User: The target is a MarR family winged helix-turn-helix transcriptional regulator from Actinomycetes.

Its sequence: MTASHHMDRNSFEWMRWIVWAQRKGGEEWFRKRELSPEQAFVLGYLLQNPGAIQRDIAQVSRTSAASVSSLLKGMERRGLIERRTGGEGDDRSKRVHLTRTARELIDGIEAAMAGVEEGILAPLDEAERASLHTLLAKITANLSQPTLDGACSEL

The starting minibinder: SEEEDEELSRMIQKLIAALDSFKPKSEDQADLRMWLAPQLLYTTVKFQRAKAAGGGGSSAARADVRSRLRSIASQFYGIEPDSEEIDRVL

Computed backbone of the complex, before any changes:
Amino acid sequence: MTASHHMDRNSFEWMRWIVWAQRKGGEEWFRKRELSPEQAFVLGYLLQNPGAIQRDIAQVSRTSAASVSSLLKGMERRGLIERRTGGEGDDRSKRVHLTRTARELIDGIEAAMAGVEEGILAPLDEAERASLHTLLAKITANLSQPTLDGACSEL
Amino acid sequence: SEEEDEELSRMIQKLIAALDSFKPKSEDQADLRMWLAPQLLYTTVKFQRAKAAGGGGSSAARADVRSRLRSIASQFYGIEPDSEEIDRVL
């Protein structure tokens, strides 16, 4: 048997797998709810801005009005949003509100997010978790800060 | 405070815009976006609940919301969460 047949026990391989598991948890959250990231962003926006018009939503997402219209139509078909008539001008006749169904869907997010973190850390007891936290803090304190400009979103 | 709530709301709105408009160029970037989206939605829900509760009893919740927003920005922009640079993107 050559060394190439043995499993690599490099700690950075494990850290990469942990990060991957965390990110797959986010993917699973979306899959279970049949939500796209774009739909989640609209939900978050409408929590902040009840009764927003389609134009406002399109400006935030920096996407075409047609793309936003299609997205909102899909959300409306699923009962996540409803459009209400304001009775004044065209813009106000298209006010978008979250439904009770959307609010109930969102209510489960806290338990789901806690479950992802707990599932990853489940093999560790409290003392081991505290030790891990301390060691990671020590390592990161020695690293150069990733100094990218504020407009950069590269990994 | 009302000024804090306005600030936190603005931070949430900026992160929504940034994550929504972001076009991943790699599988790692796409995975990060998939993870940060529910984190931001969760943080927004926590904020709305803290606002609805009002008063000093929700002071810890607001601090937690702020910390989570800075963490999301740190992960997305690749900058230190305690730096002034975070304040500029938020």

What is the site like?

Advisor: It is mostly helical, with hydrophobic target residues such as Phe30, Phe41, Ile109 and Met113 among charged ones such as Arg23, Glu38 and Glu110. The binder meets it mainly through helices 1 and 2. All structures and binding changes here are computed, not measured in the lab.

User: What does the binder edit Phe22→Ile + Glu80→Ser do?

Advisor: The predicted effect is positive, so this candidate becomes the parent sequence, the basis for further edits. Neither loop position holds a steady target contact beforehand, and afterward Ser80 only grazes target Gln145. Elsewhere, binder Gln75 gains a hydrogen bond to target Arg23, but the edited residues' own contacts don't explain the gain.

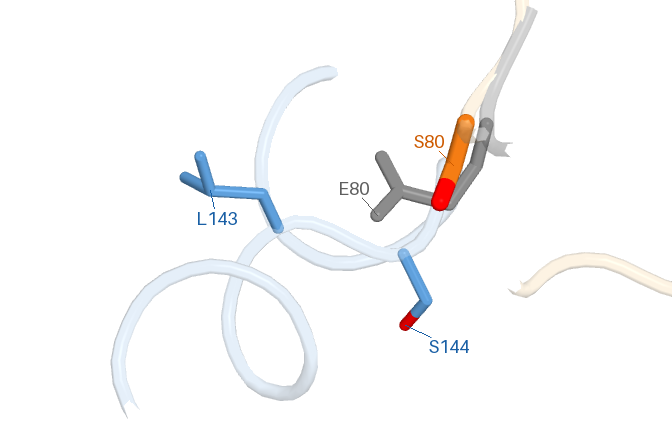
Glu80→Ser near target Leu143 and Ser144, with the old side chain overlaid in gray, the new one orange and target residues blue. Each close-up shows one of several predicted models, with close polar atoms joined by dashes; the text follows the consensus of the predictions, so the two can differ.

User: And Asp20→Phe + Pro38→Ile + Leu40→Met?

Advisor: This is predicted to boost binding, and all three edits join the parent sequence. On helix 1, Phe20 keeps the aspartate's contacts with target Phe41 and Ser61 and adds Glu38, Val42 and Leu71. A ring plausibly suits this largely hydrophobic patch better than an acid near Glu38. On helix 2, Ile38 keeps the proline's contacts and adds target Glu27, while position 40 stays off the target. No single edit can be credited.

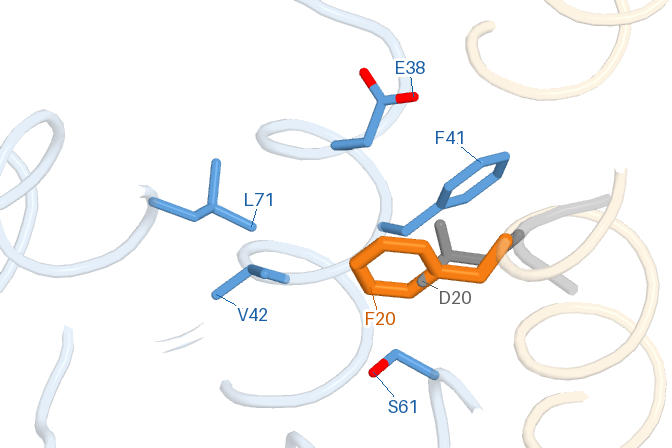
Asp20→Phe among target Glu38, Phe41, Val42, Ser61 and Leu71.

User: What about Ile38→Leu + Phe47→Tyr?

Advisor: The predicted effect is neutral, and the parent sequence stays. Leu38 still meets target Phe30 and Met113, trading Gly26 and Glu27 for Trp29 and Ile109. Either ring at binder position 47 rests against target Gln48.

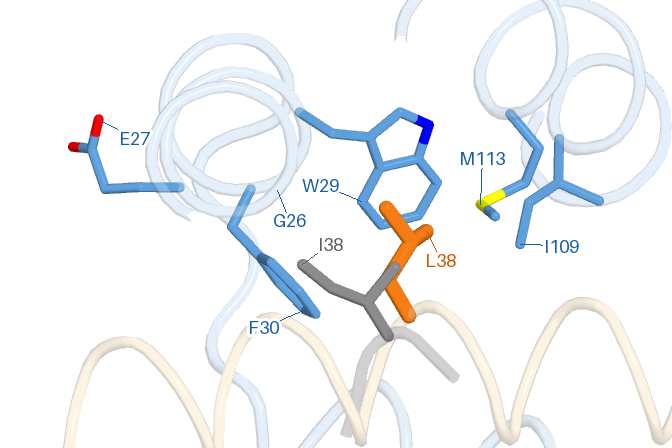
Ile38→Leu with target Trp29, Phe30, Ile109 and Met113.

User: Ile38→Pro + Ser80→Asp?

Advisor: The pair is computed to be unfavorable and is dropped. Pro38 no longer reaches target Glu27, and Asp80 lacks the hydrogen bond that Ser80 makes to target Gln145 in the current parent sequence. Either loss could matter, as could proline's tendency to disturb helices.

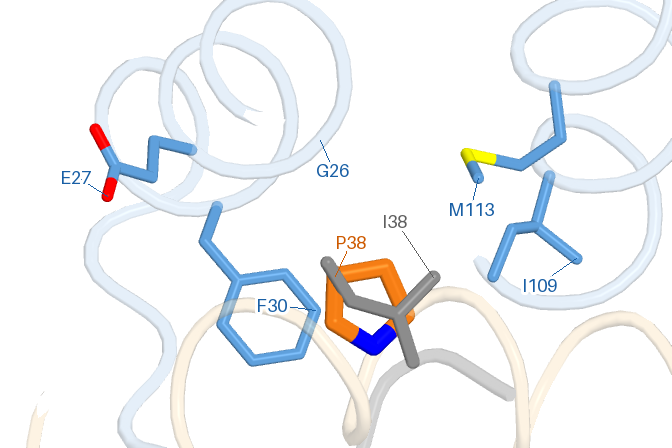
Ile38→Pro beside target Gly26, Glu27, Phe30 and Met113.

User: How does Leu19→Met + Arg49→Lys fare?

Advisor: Predicted binding is essentially unchanged, so neither edit is kept. Met19 lies against target Phe41 as leucine does. On helix 2, Arg49 forms salt bridges with target Asp107 and Glu110, whereas lysine pairs only with Glu110. Retaining the positive charge may be enough.

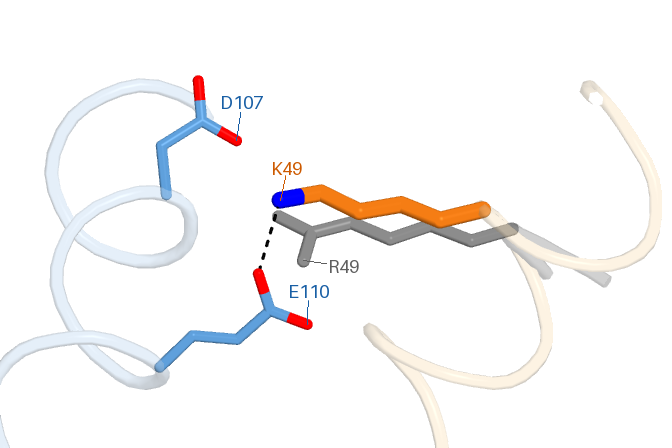
Arg49→Lys with target Asp107 and Glu110.

User: And Arg33→Gln + Leu41→Val?

Advisor: This candidate is predicted to diminish binding sharply and is discarded. Both edits are on helix 2. Gln33 touches target Pro37 and Phe41 but loses arginine's salt bridge to Glu38. The shorter Val41 keeps target Ile109 and adds Ala40, yet gives up Leu43 and Ile106. Lost charge pairing and shallower packing are both plausible causes.

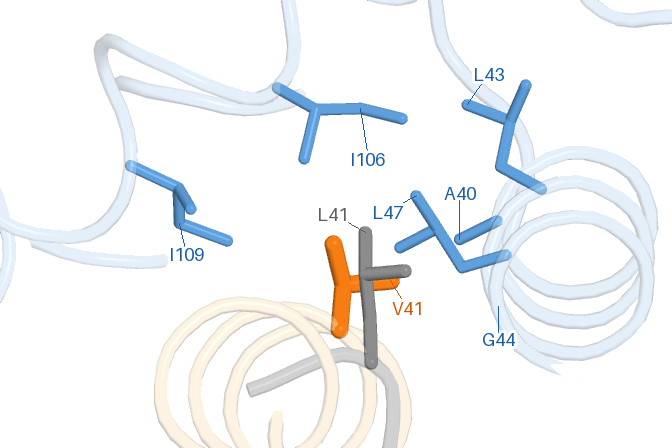
Leu41→Val amid target Ala40, Leu43, Ile106 and Ile109.

User: What does Arg49→Asp + Ser83→Ile do?

Advisor: Its predicted effect is negative, so the parent sequence stands. Asp49 loses arginine's links to target Asp107 and Glu110, which probably repel another acid. In a binder loop, Ile83 loses serine's faint contact with target Pro146. The binder also shifts on the target.

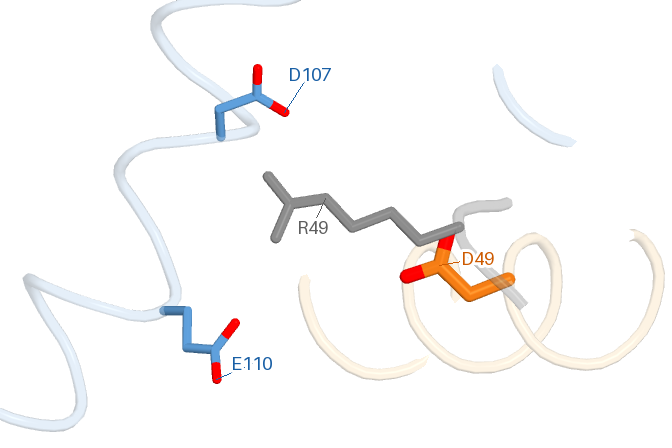
Arg49→Asp with target Asp107 and Glu110.

User: Ile38→Trp + Glu84→Leu?

Advisor: The result is computed to be neutral, and neither edit carries forward. Trp38 keeps target Gly26, Phe30 and Met113, leaves Glu27, and spreads onto Gly25, Trp29 and Ile109 as the binder repositions. Position 84, on helix 4, has no lasting contact either way. There seems to be room for bulk at binder position 38, with no evident reward.

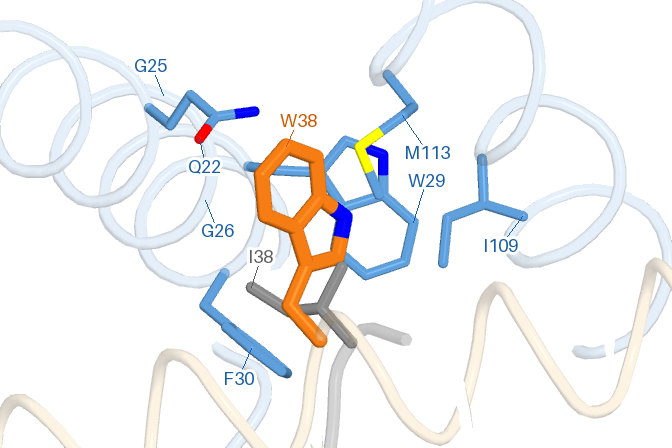
Ile38→Trp among target Gly25, Gly26, Trp29, Phe30, Ile109 and Met113.

User: What about Arg33→Leu + Leu41→Ala + Arg88→Ala?

Advisor: The predicted effect is strongly negative, and the candidate is set aside. Leu33 cannot form the salt bridge to target Glu38. Ala41 only brushes the surface, where leucine nestles against target Leu43, Ile106 and Ile109, and the binder's placement changes. Position 88 on helix 4 hardly engages the target before or after, making the other edits likelier causes.

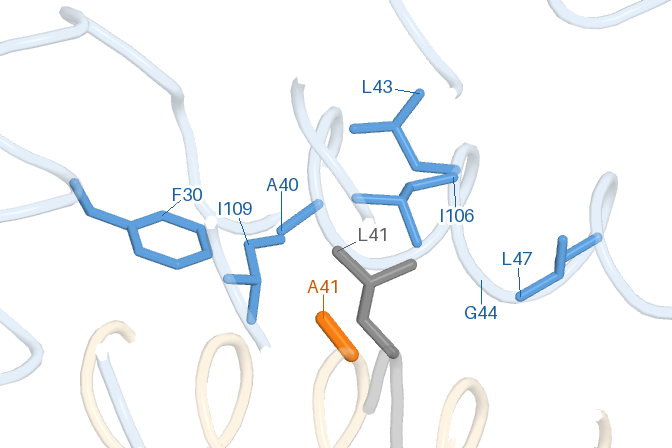
Leu41→Ala with target Phe30, Ala40, Leu43, Ile106 and Ile109.

User: And Ile38→Pro + Arg49→Glu?

Advisor: Together they are predicted to diminish binding and are not kept. Pro38 loses target Glu27 and Met113. Glu49 replaces arginine's salt bridges with a negative charge near target Glu110. That fits repulsion, although the proline may contribute too.

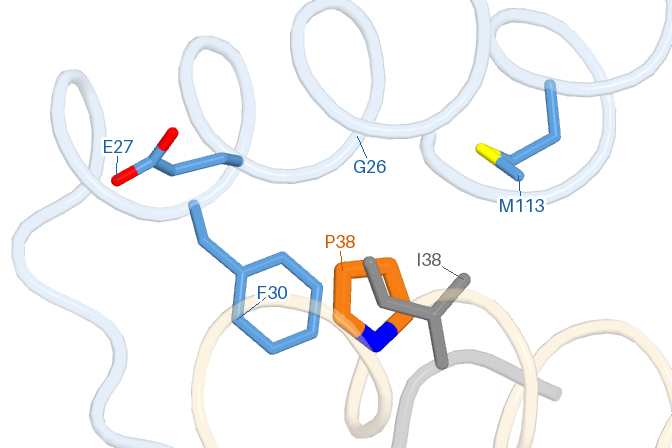
Ile38→Pro near target Gly26, Glu27, Phe30 and Met113.

User: How about Ala17→Arg + Phe20→Tyr + Ala37→Asn?

Advisor: This is computed to be highly unfavorable, leaving the parent sequence in place. Arg17 touches target Val60, as alanine does. Tyr20 exchanges target Val42 and Leu71 for Thr63. On helix 2, Asn37 meets target Phe30 instead of Pro37 and Phe41. A larger polar group may sit poorly in that hydrophobic spot, but its effect is not isolated.

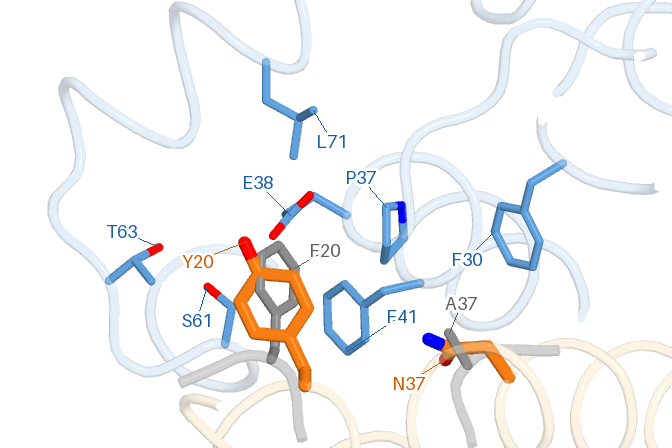
Phe20→Tyr + Ala37→Asn with target Phe30, Pro37, Phe41, Thr63 and Leu71.

User: Phe20→His + Arg33→Glu?

Advisor: A large negative effect is predicted, so both are dropped. His20 retains only target Phe41 and Ser61, losing Glu38, Val42 and Leu71. Glu33 puts an acid beside target Glu38, presumably turning attraction into repulsion.

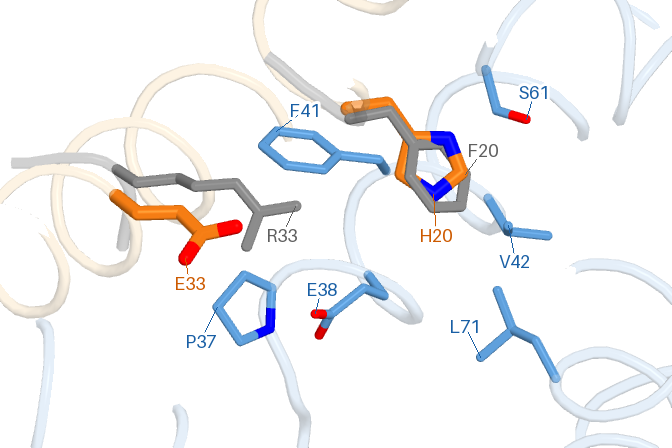
Phe20→His + Arg33→Glu near target Glu38, Phe41, Val42, Ser61 and Leu71.

User: What does Phe20→Tyr + Asp31→Tyr do?

Advisor: Predicted binding stays about level, and the parent sequence is retained. Tyr20 swaps target Val42 for Thr63 but keeps Leu71 this time. On helix 2, Tyr31 removes an acid near target Glu27 and lies against Arg23, Lys24 and Glu27. Unless the edits offset each other, Tyr20 is tolerated, which points toward Arg17 or Asn37 in the earlier Tyr20 candidate.

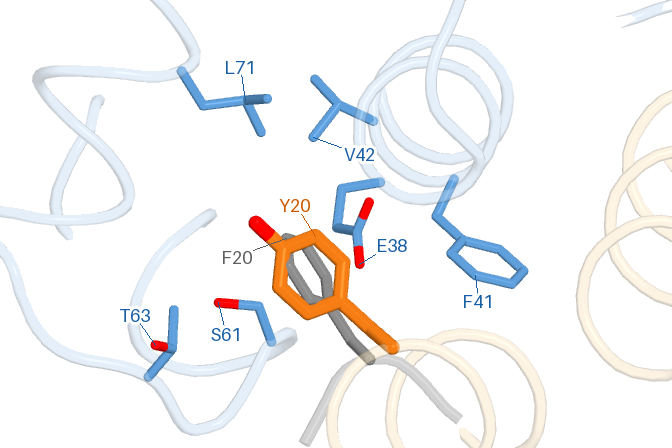
Phe20→Tyr among target Phe41, Val42, Ser61, Thr63 and Leu71.

User: And Met34→Phe + Val45→Ile?

Advisor: These are computed to be favorable, and both enter the parent sequence. Phe34 keeps methionine's contacts with target Glu27, Phe30 and Pro37 and adds Arg31. Ile45 keeps valine's contacts with target Ile106 and Ile109 and adds Glu110. Larger hydrophobic groups on helix 2 may fill the interface better, though their separate contributions are unknown.

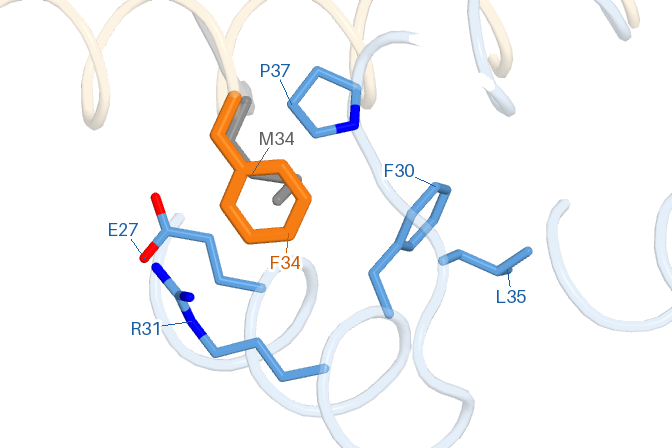
Met34→Phe beside target Glu27, Phe30, Arg31 and Pro37.

User: What about Ile45→Ala + Arg68→Gln?

Advisor: The pair is predicted to diminish binding and is not adopted. Ala45 merely skims target Leu47 and Ile106, giving up isoleucine's packing on Ile106, Ile109 and Glu110. On helix 3, Gln68 loses the salt bridge to target Glu117. Either could explain the decline.

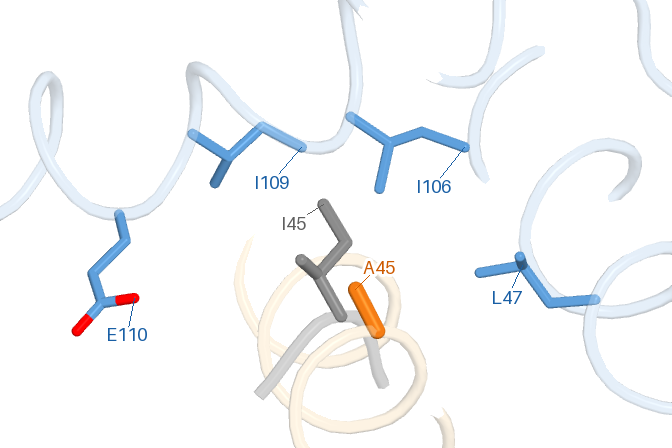
Ile45→Ala with target Leu47, Ile106, Ile109 and Glu110.

User: Which design is best overall?

Advisor: It is the one carrying Asp20→Phe + Phe22→Ile + Met34→Phe + Pro38→Ile + Leu40→Met + Val45→Ile + Glu80→Ser. It is computed to be far more favorable than the start, with a confidently modelled interface.

Its sequence: SEEEDEELSRMIQKLIAALFSIKPKSEDQADLRFWLAIQMLYTTIKFQRAKAAGGGGSSAARADVRSRLRSIASQFYGISPDSEEIDRVL

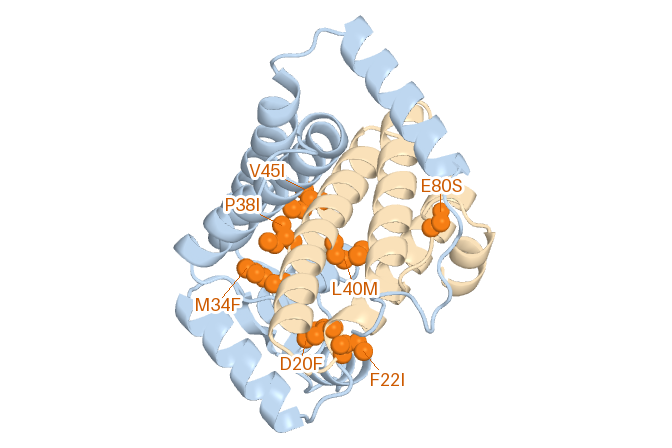
The whole final complex, with the target pale blue, the binder pale orange and side chains that differ from the start as orange spheres.

User: What does this target want from a binder?

Advisor: The predictions favor hydrophobic packing flanked by positive charges, though the edits come in groups, so each position's role is inferred. On binder helix 1, they favor phenylalanine at 20, or perhaps tyrosine, against target Phe41 and Leu71. On helix 2, they favor Phe34 and a sizable hydrophobic residue at 38 against target Phe30, a small Ala37, and Leu41 and Ile45 around target Ile109.

Binder Arg33 pairs with target Glu38, binder Arg49 (or lysine) with target Glu110, and binder Arg68 with target Glu117. The predictions argue against replacing Arg33, placing acids at 49, shrinking 41 or 45, or restoring proline at 38, and more tentatively against His20, Asn37 and Gln68.